Researcher: The binder covers a surface of helices, loops and a little strand on a DUF1428 domain-containing protein from Pseudomonadota.

The target sequence is MAYIDGVLVPVPVAEQENYAAWTARVSPLFLEYGATRVFDGWGDDIKDGKINDMRTAVVAAQQENVVFSWIEWPSKAVRDEGWEKLMADPRMNESGQPPFDGTRMIFGGFAPIVDISIKNGNPS

The starting 68-residue minibinder is SEEEELKSKLTKKQRKKFEKILKALLENFKKAKKKVKSKKDLKNLTDWYGFLYQPLVDIFADRAKKNQ

Backbone model:
């Protein structure tokens, strides 16, 4: 079964280029260790909520944007083994320090409830 | 500690693997720390390593439950 890791993190707007460079170095490592897709998104149209929203969830400051990212894996087993290898890979660190406050990053694994797609004319 | 409690529930092979990965993670952190120049960058690096430690613990905790 497919498996997803989801991530929200606040990143200073001034660090957008540094973040893009950092994730461009780090994200491919997930594919090397079995992930099938990595998406890393810079907030463009984040809505304000009355109770909560994506900004309040990560305590984003006024000068910060929100990154929404996910990692697709073919299974939880592949995901767990992939993380083991990634944690030991020095390239996770040689990519430089991330340009954000990791204590406000939120992360979790998700089993799909619905997983429908269209790719190259294939119906879903 | 929580780490020691976890290790006590692992098989010998699982524990060796856990410790090998943890050693590699800590060695990689130490090397990266030498290149850091500011307190802000050090904090960001340290928090990133703290984050990477969490999946390690979670994965092996799941394995320990299956041994019980």

Modeller: Binder helices 2 and 3 lie across that surface. Every structure and outcome here is a model's prediction, not a measurement.

Researcher: Trial 1 is I21K/A24F. In helix 2, I21 rests on target E84 and M87, and A24 on target A88.

Modeller: It ranks lower than the start. K21 keeps E84 but loses M87, while F24 still meets A88. Lost hydrophobic contact or added bulk could be responsible.

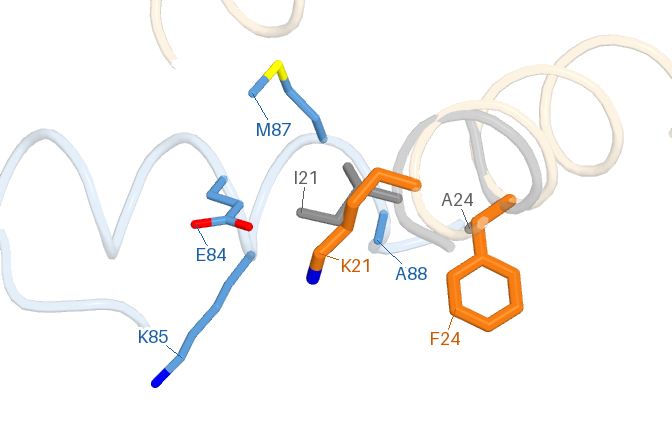
I21K/A24F near E84, M87 and A88, with old side chains gray, new ones orange and target residues blue. These views use one predicted model apiece and draw its polar contacts as dashes; only those that persist from model to model count as bonds in the text.

Researcher: What about I21F/D47S? D47, in helix 3, touches target G102 and T103, near the like charge of D101.

Modeller: The ranking is about level, so the start stays. F21 meets target E84 and A88, and S47 hydrogen-bonds to the G102 backbone. Removing the repulsion brings no net gain in this pair.

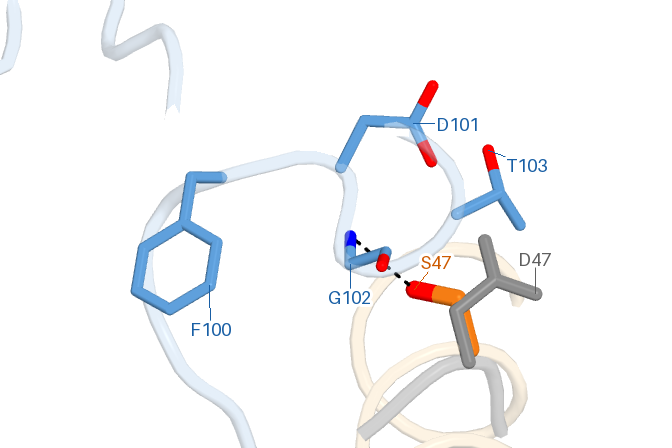
D47S beside target D101, G102 and T103.

Researcher: And L56Y, where the helix 3 leucine lies against target M87?

Modeller: By the model, it is less likely to bind. Tyrosine still touches M87, but its larger, more polar side chain probably fits less well.

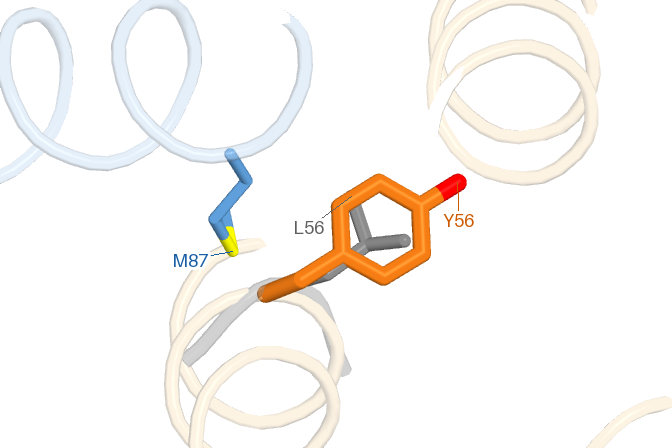
L56Y beside target M87.

Researcher: Trial 4 is N44V/P55K, both in helix 3. N44 hydrogen-bonds to the backbone of target P98, and P55 sits on W83.

Modeller: This ranks higher and becomes the running best. V44 trades its hydrogen bond for packing on target Q97 and P98. K55 forms a salt bridge with D5 and lies along W83, M87 and F107, despite nearby positive R79. Removing proline may also steady the helix, though neither change is isolated.

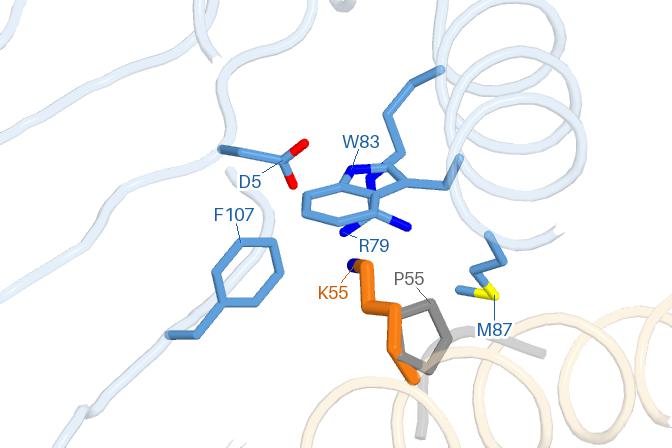
P55K among target D5, R79, W83, M87 and F107.

Researcher: From there, what does I21V/F60Y do? Both old residues touch target E84.

Modeller: The model finds it more likely to bind, so both changes carry forward. Both keep their E84 packing, and the Y60 hydroxyl adds a hydrogen bond to it. That may explain the gain, but V21 could contribute. K55 loses its bridge to target D5.

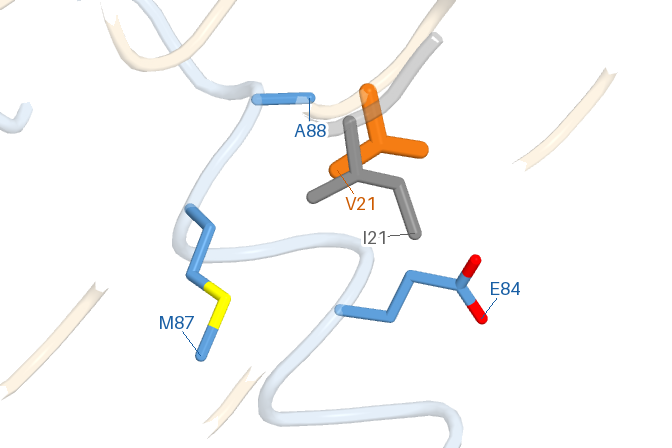
I21V near target E84, M87 and A88.

Researcher: Trial 6 is D47S alone. The aspartate now touches target T103, still close to D101.

Modeller: It ranks about the same and is not kept. S47 hydrogen-bonds to the T103 backbone, while binder V44 loses P98. The like charges apparently cost little.

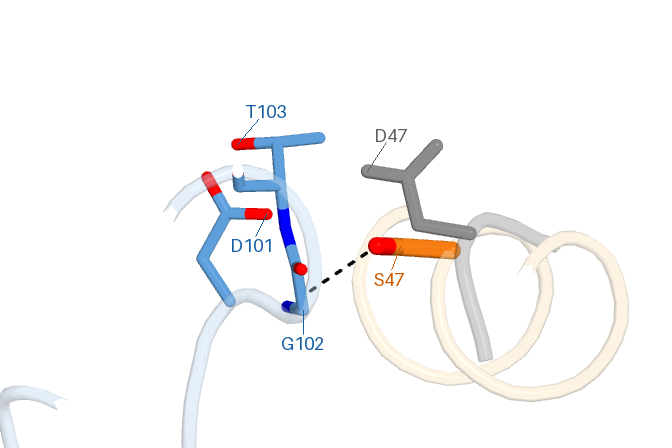
D47S beside target D101, G102 and T103.

Researcher: Next is L25F/D41N. L25, in helix 2, contacts target M87, and D41, in helix 3, only grazes Q97.

Modeller: The pair ranks lower. N41 gains a hydrogen bond to Q97 and F25 stays on M87, but binder K31 loses target N93. The ring may fit poorly, though either change could be at fault.

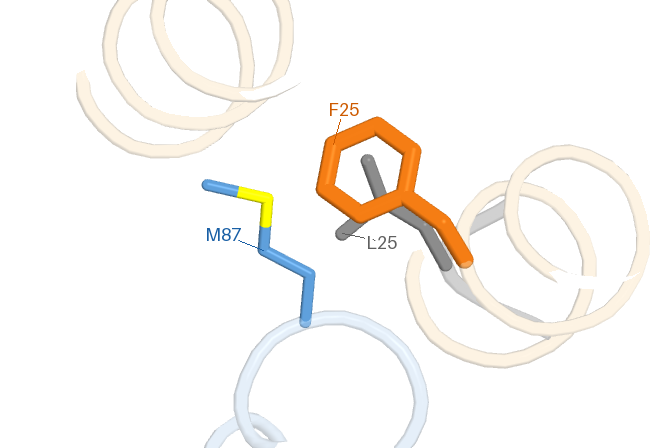
L25F beside target M87.

Researcher: What about L25E at that same M87 contact?

Modeller: Binding is predicted to be less likely. E25 still touches M87, but binder N28 shifts its hydrogen bonds from the target's M87 and D89 backbone to that of A88. Methionine offers a charge no partner, so a compact hydrophobic residue probably suits position 25.

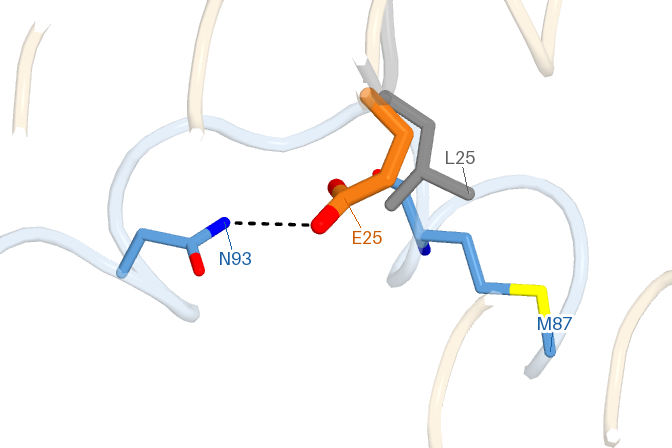
E25 in place of L25, near target M87 and N93.

Researcher: Trial 9 is A24N/R63Y. A24 touches target A88, and R63, in helix 3, forms a salt bridge with E84.

Modeller: It ranks below the running best. N24 stays on A88, and Y63 offers E84 only a neutral hydrogen bond. Losing the charge pair may hurt, as may enlarging position 24.

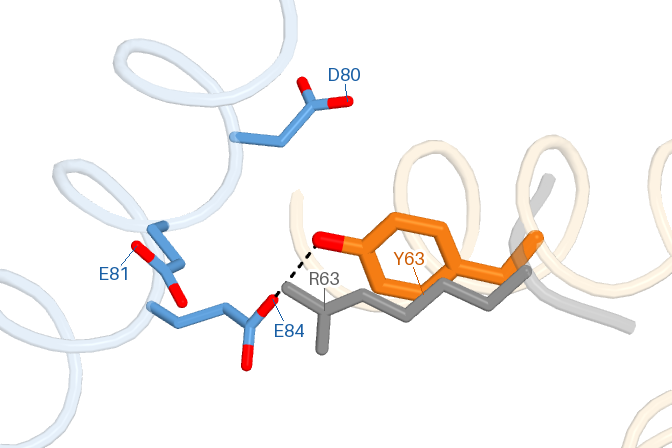
R63Y near target D80, E81 and E84.

Researcher: How does V21Y/W48I fare? V21 touches target E84, while W48, in helix 3, nestles against W22, P98 and M105.

Modeller: It is less likely to bind, by the model. Y21 spreads over target E84, K85 and A88, I48 keeps only P98, and binder N28 shifts again. The cost cannot be assigned to either change.

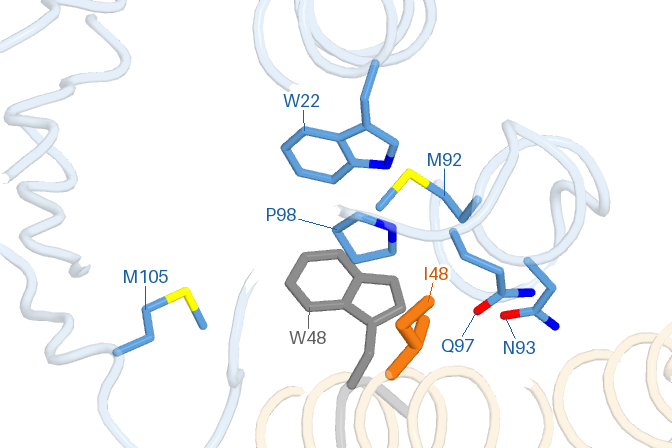
W48I among target W22, M92, P98 and M105.

Researcher: Trial 11 is the reversal V44N. The valine rests on target Q97 and P98.

Modeller: It ranks higher, making it the running best. N44 regains the P98 backbone hydrogen bond, which valine's side chain cannot make. Binder D41 again bonds to target Q97, and K43 pairs with D101. Asparagine seems to anchor this loop, which suggests that P55K drove the gain in trial 4.

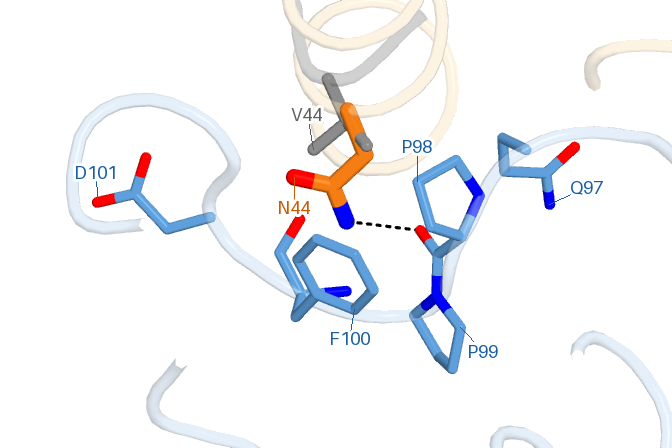
V44N beside the target loop from Q97 to D101.

Researcher: Then A32Q/Y49A? A32, in helix 2, touches target N93, and Y49, in helix 3, brushes M92 and N93.

Modeller: That design ranks lower. Q32 hydrogen-bonds to the N93 backbone, but A49 has no lasting target contact. Binder L25 loses M87 and L52 loses W83, so the pair may disturb how the helices sit.

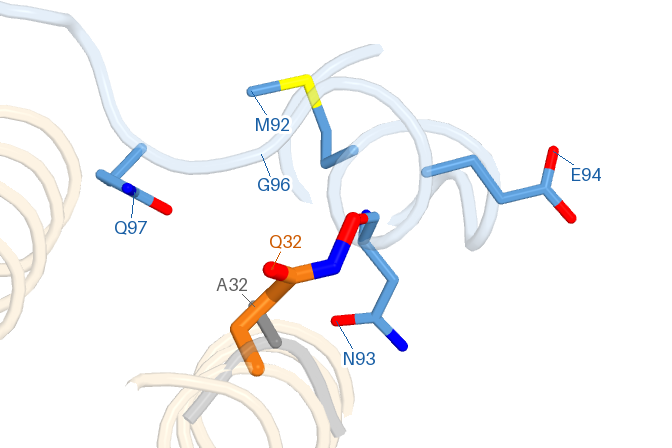
A32Q near target M92, N93 and E94.

Researcher: Trial 13 is K35I/L45I. K35, in helix 2, hydrogen-bonds to target N93, and L45, in helix 3, lies on Q97.

Modeller: The model rates binding less likely. I35 leaves the target, while I45 stays on Q97. Isoleucine branches near the backbone and may suit these helices less well, but the contacts don't settle the cause.

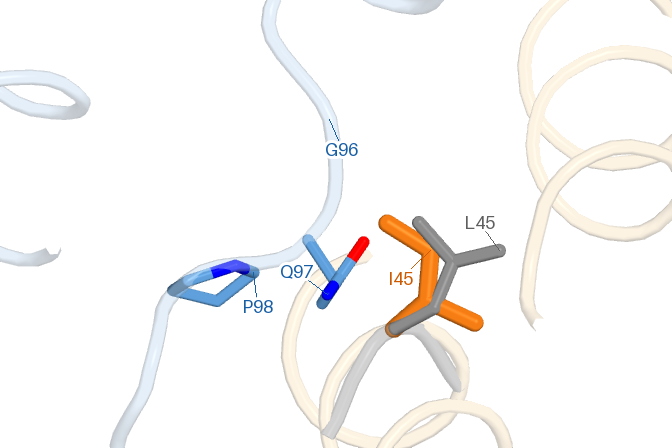
L45I near target G96, Q97 and P98.

Researcher: What about W48M? The tryptophan currently touches target W22, M92, P98 and M105.

Modeller: The ranking is essentially unchanged, and W48 stays. M48 retains only P98, so the ring's broad contacts appear dispensable. Their loss alone therefore probably doesn't explain trial 10.

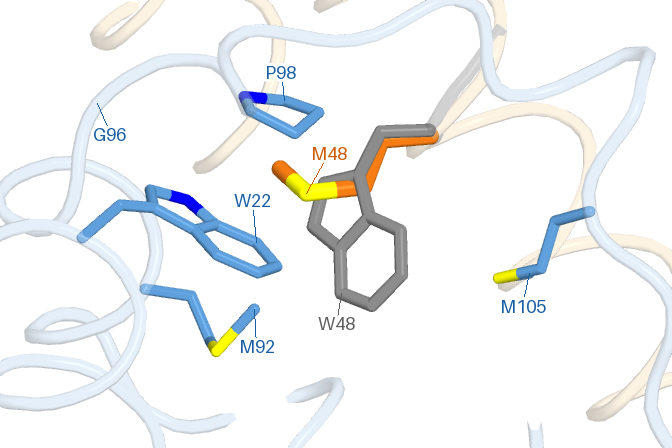
W48M among target W22, M92, P98 and M105.

Researcher: And L45F, replacing the leucine on target Q97?

Modeller: It ranks lower. F45 reaches N93 as well as Q97, but binder L25 loses M87 and N28 shifts its backbone bonds. The ring may displace helix 2, and with trial 13 this suggests that leucine's shape matters.

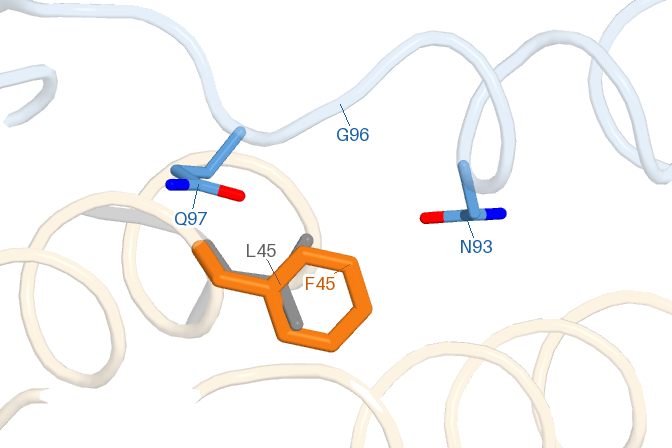
L45F near target N93, G96 and Q97.

Researcher: Trial 16 is K17Y/Y49M. K17, in helix 2, skims target E84, and Y49 skims M92 and N93.

Modeller: Predicted binding is less likely. Y17 and M49 remain marginal, at E84 and N93 respectively, while binder N28 shifts and K31 loses N93. Both trials replacing Y49 rank lower, hinting at a supporting role, but each includes another change.

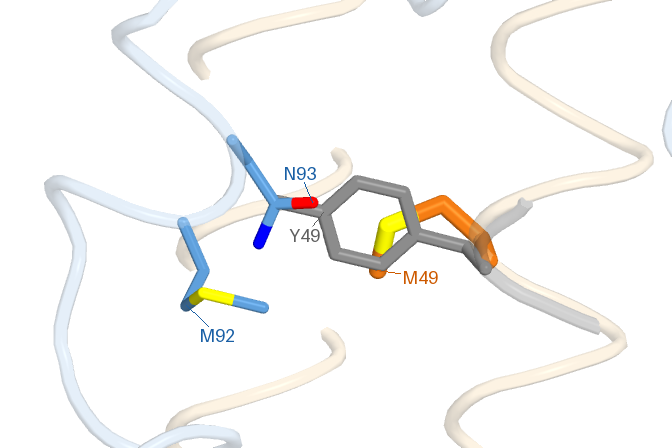
Y49M near target M92 and N93.

Researcher: What does K35P do, given the lysine's hydrogen bond to target N93?

Modeller: It ranks about even and is not adopted. P35 makes no stable target contact, so that bond seems optional. This points tentatively to L45I in trial 13.

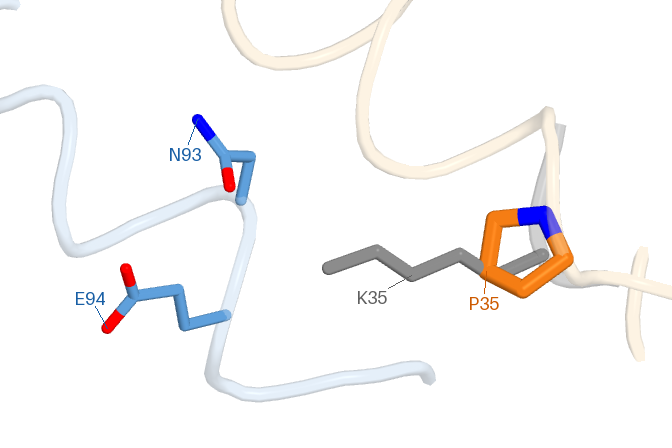
K35P near target N93 and E94.

Researcher: Which design is best overall?

Modeller: The one from trial 11, carrying I21V/P55K/F60Y. It ranks far higher than the start, with a confidently predicted interface.

Its sequence is SEEEELKSKLTKKQRKKFEKVLKALLENFKKAKKKVKSKKDLKNLTDWYGFLYQKLVDIYADRAKKNQ

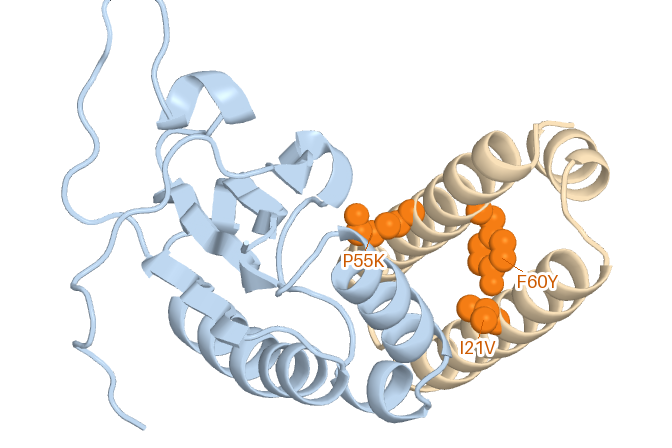
The final complex, with the target pale blue, the binder pale orange and side chains that differ from the start as orange spheres.

Researcher: What does this target want from a binder?

Modeller: The predictions favor hydrophobic cover over target W83, M87, M105 and F107, supplied by binder L25, F51, L52, L56 and the long chain of K55. F51 and L52 are never varied, so their importance is inferred from contacts.

Around that core, they favor polar partners. Binder Y60 and R63 meet target E84, D62 pairs with K76, and N28 bonds to the backbone at M87 and D89. Along the target loop, asparagine at binder position 44 bonds to P98, supported by D41 at Q97 and K43 at D101, with leucine preferred at 45.

Binder positions 35, 47 and 48 tolerate some substitution. The predictions disfavor negative charge at 25, valine at 44 and aromatic rings at 45 or 56. On the weaker evidence of paired changes, they also favor keeping 24 small, retaining Y49 and R63, and avoiding a ring at 25 or proline at 55.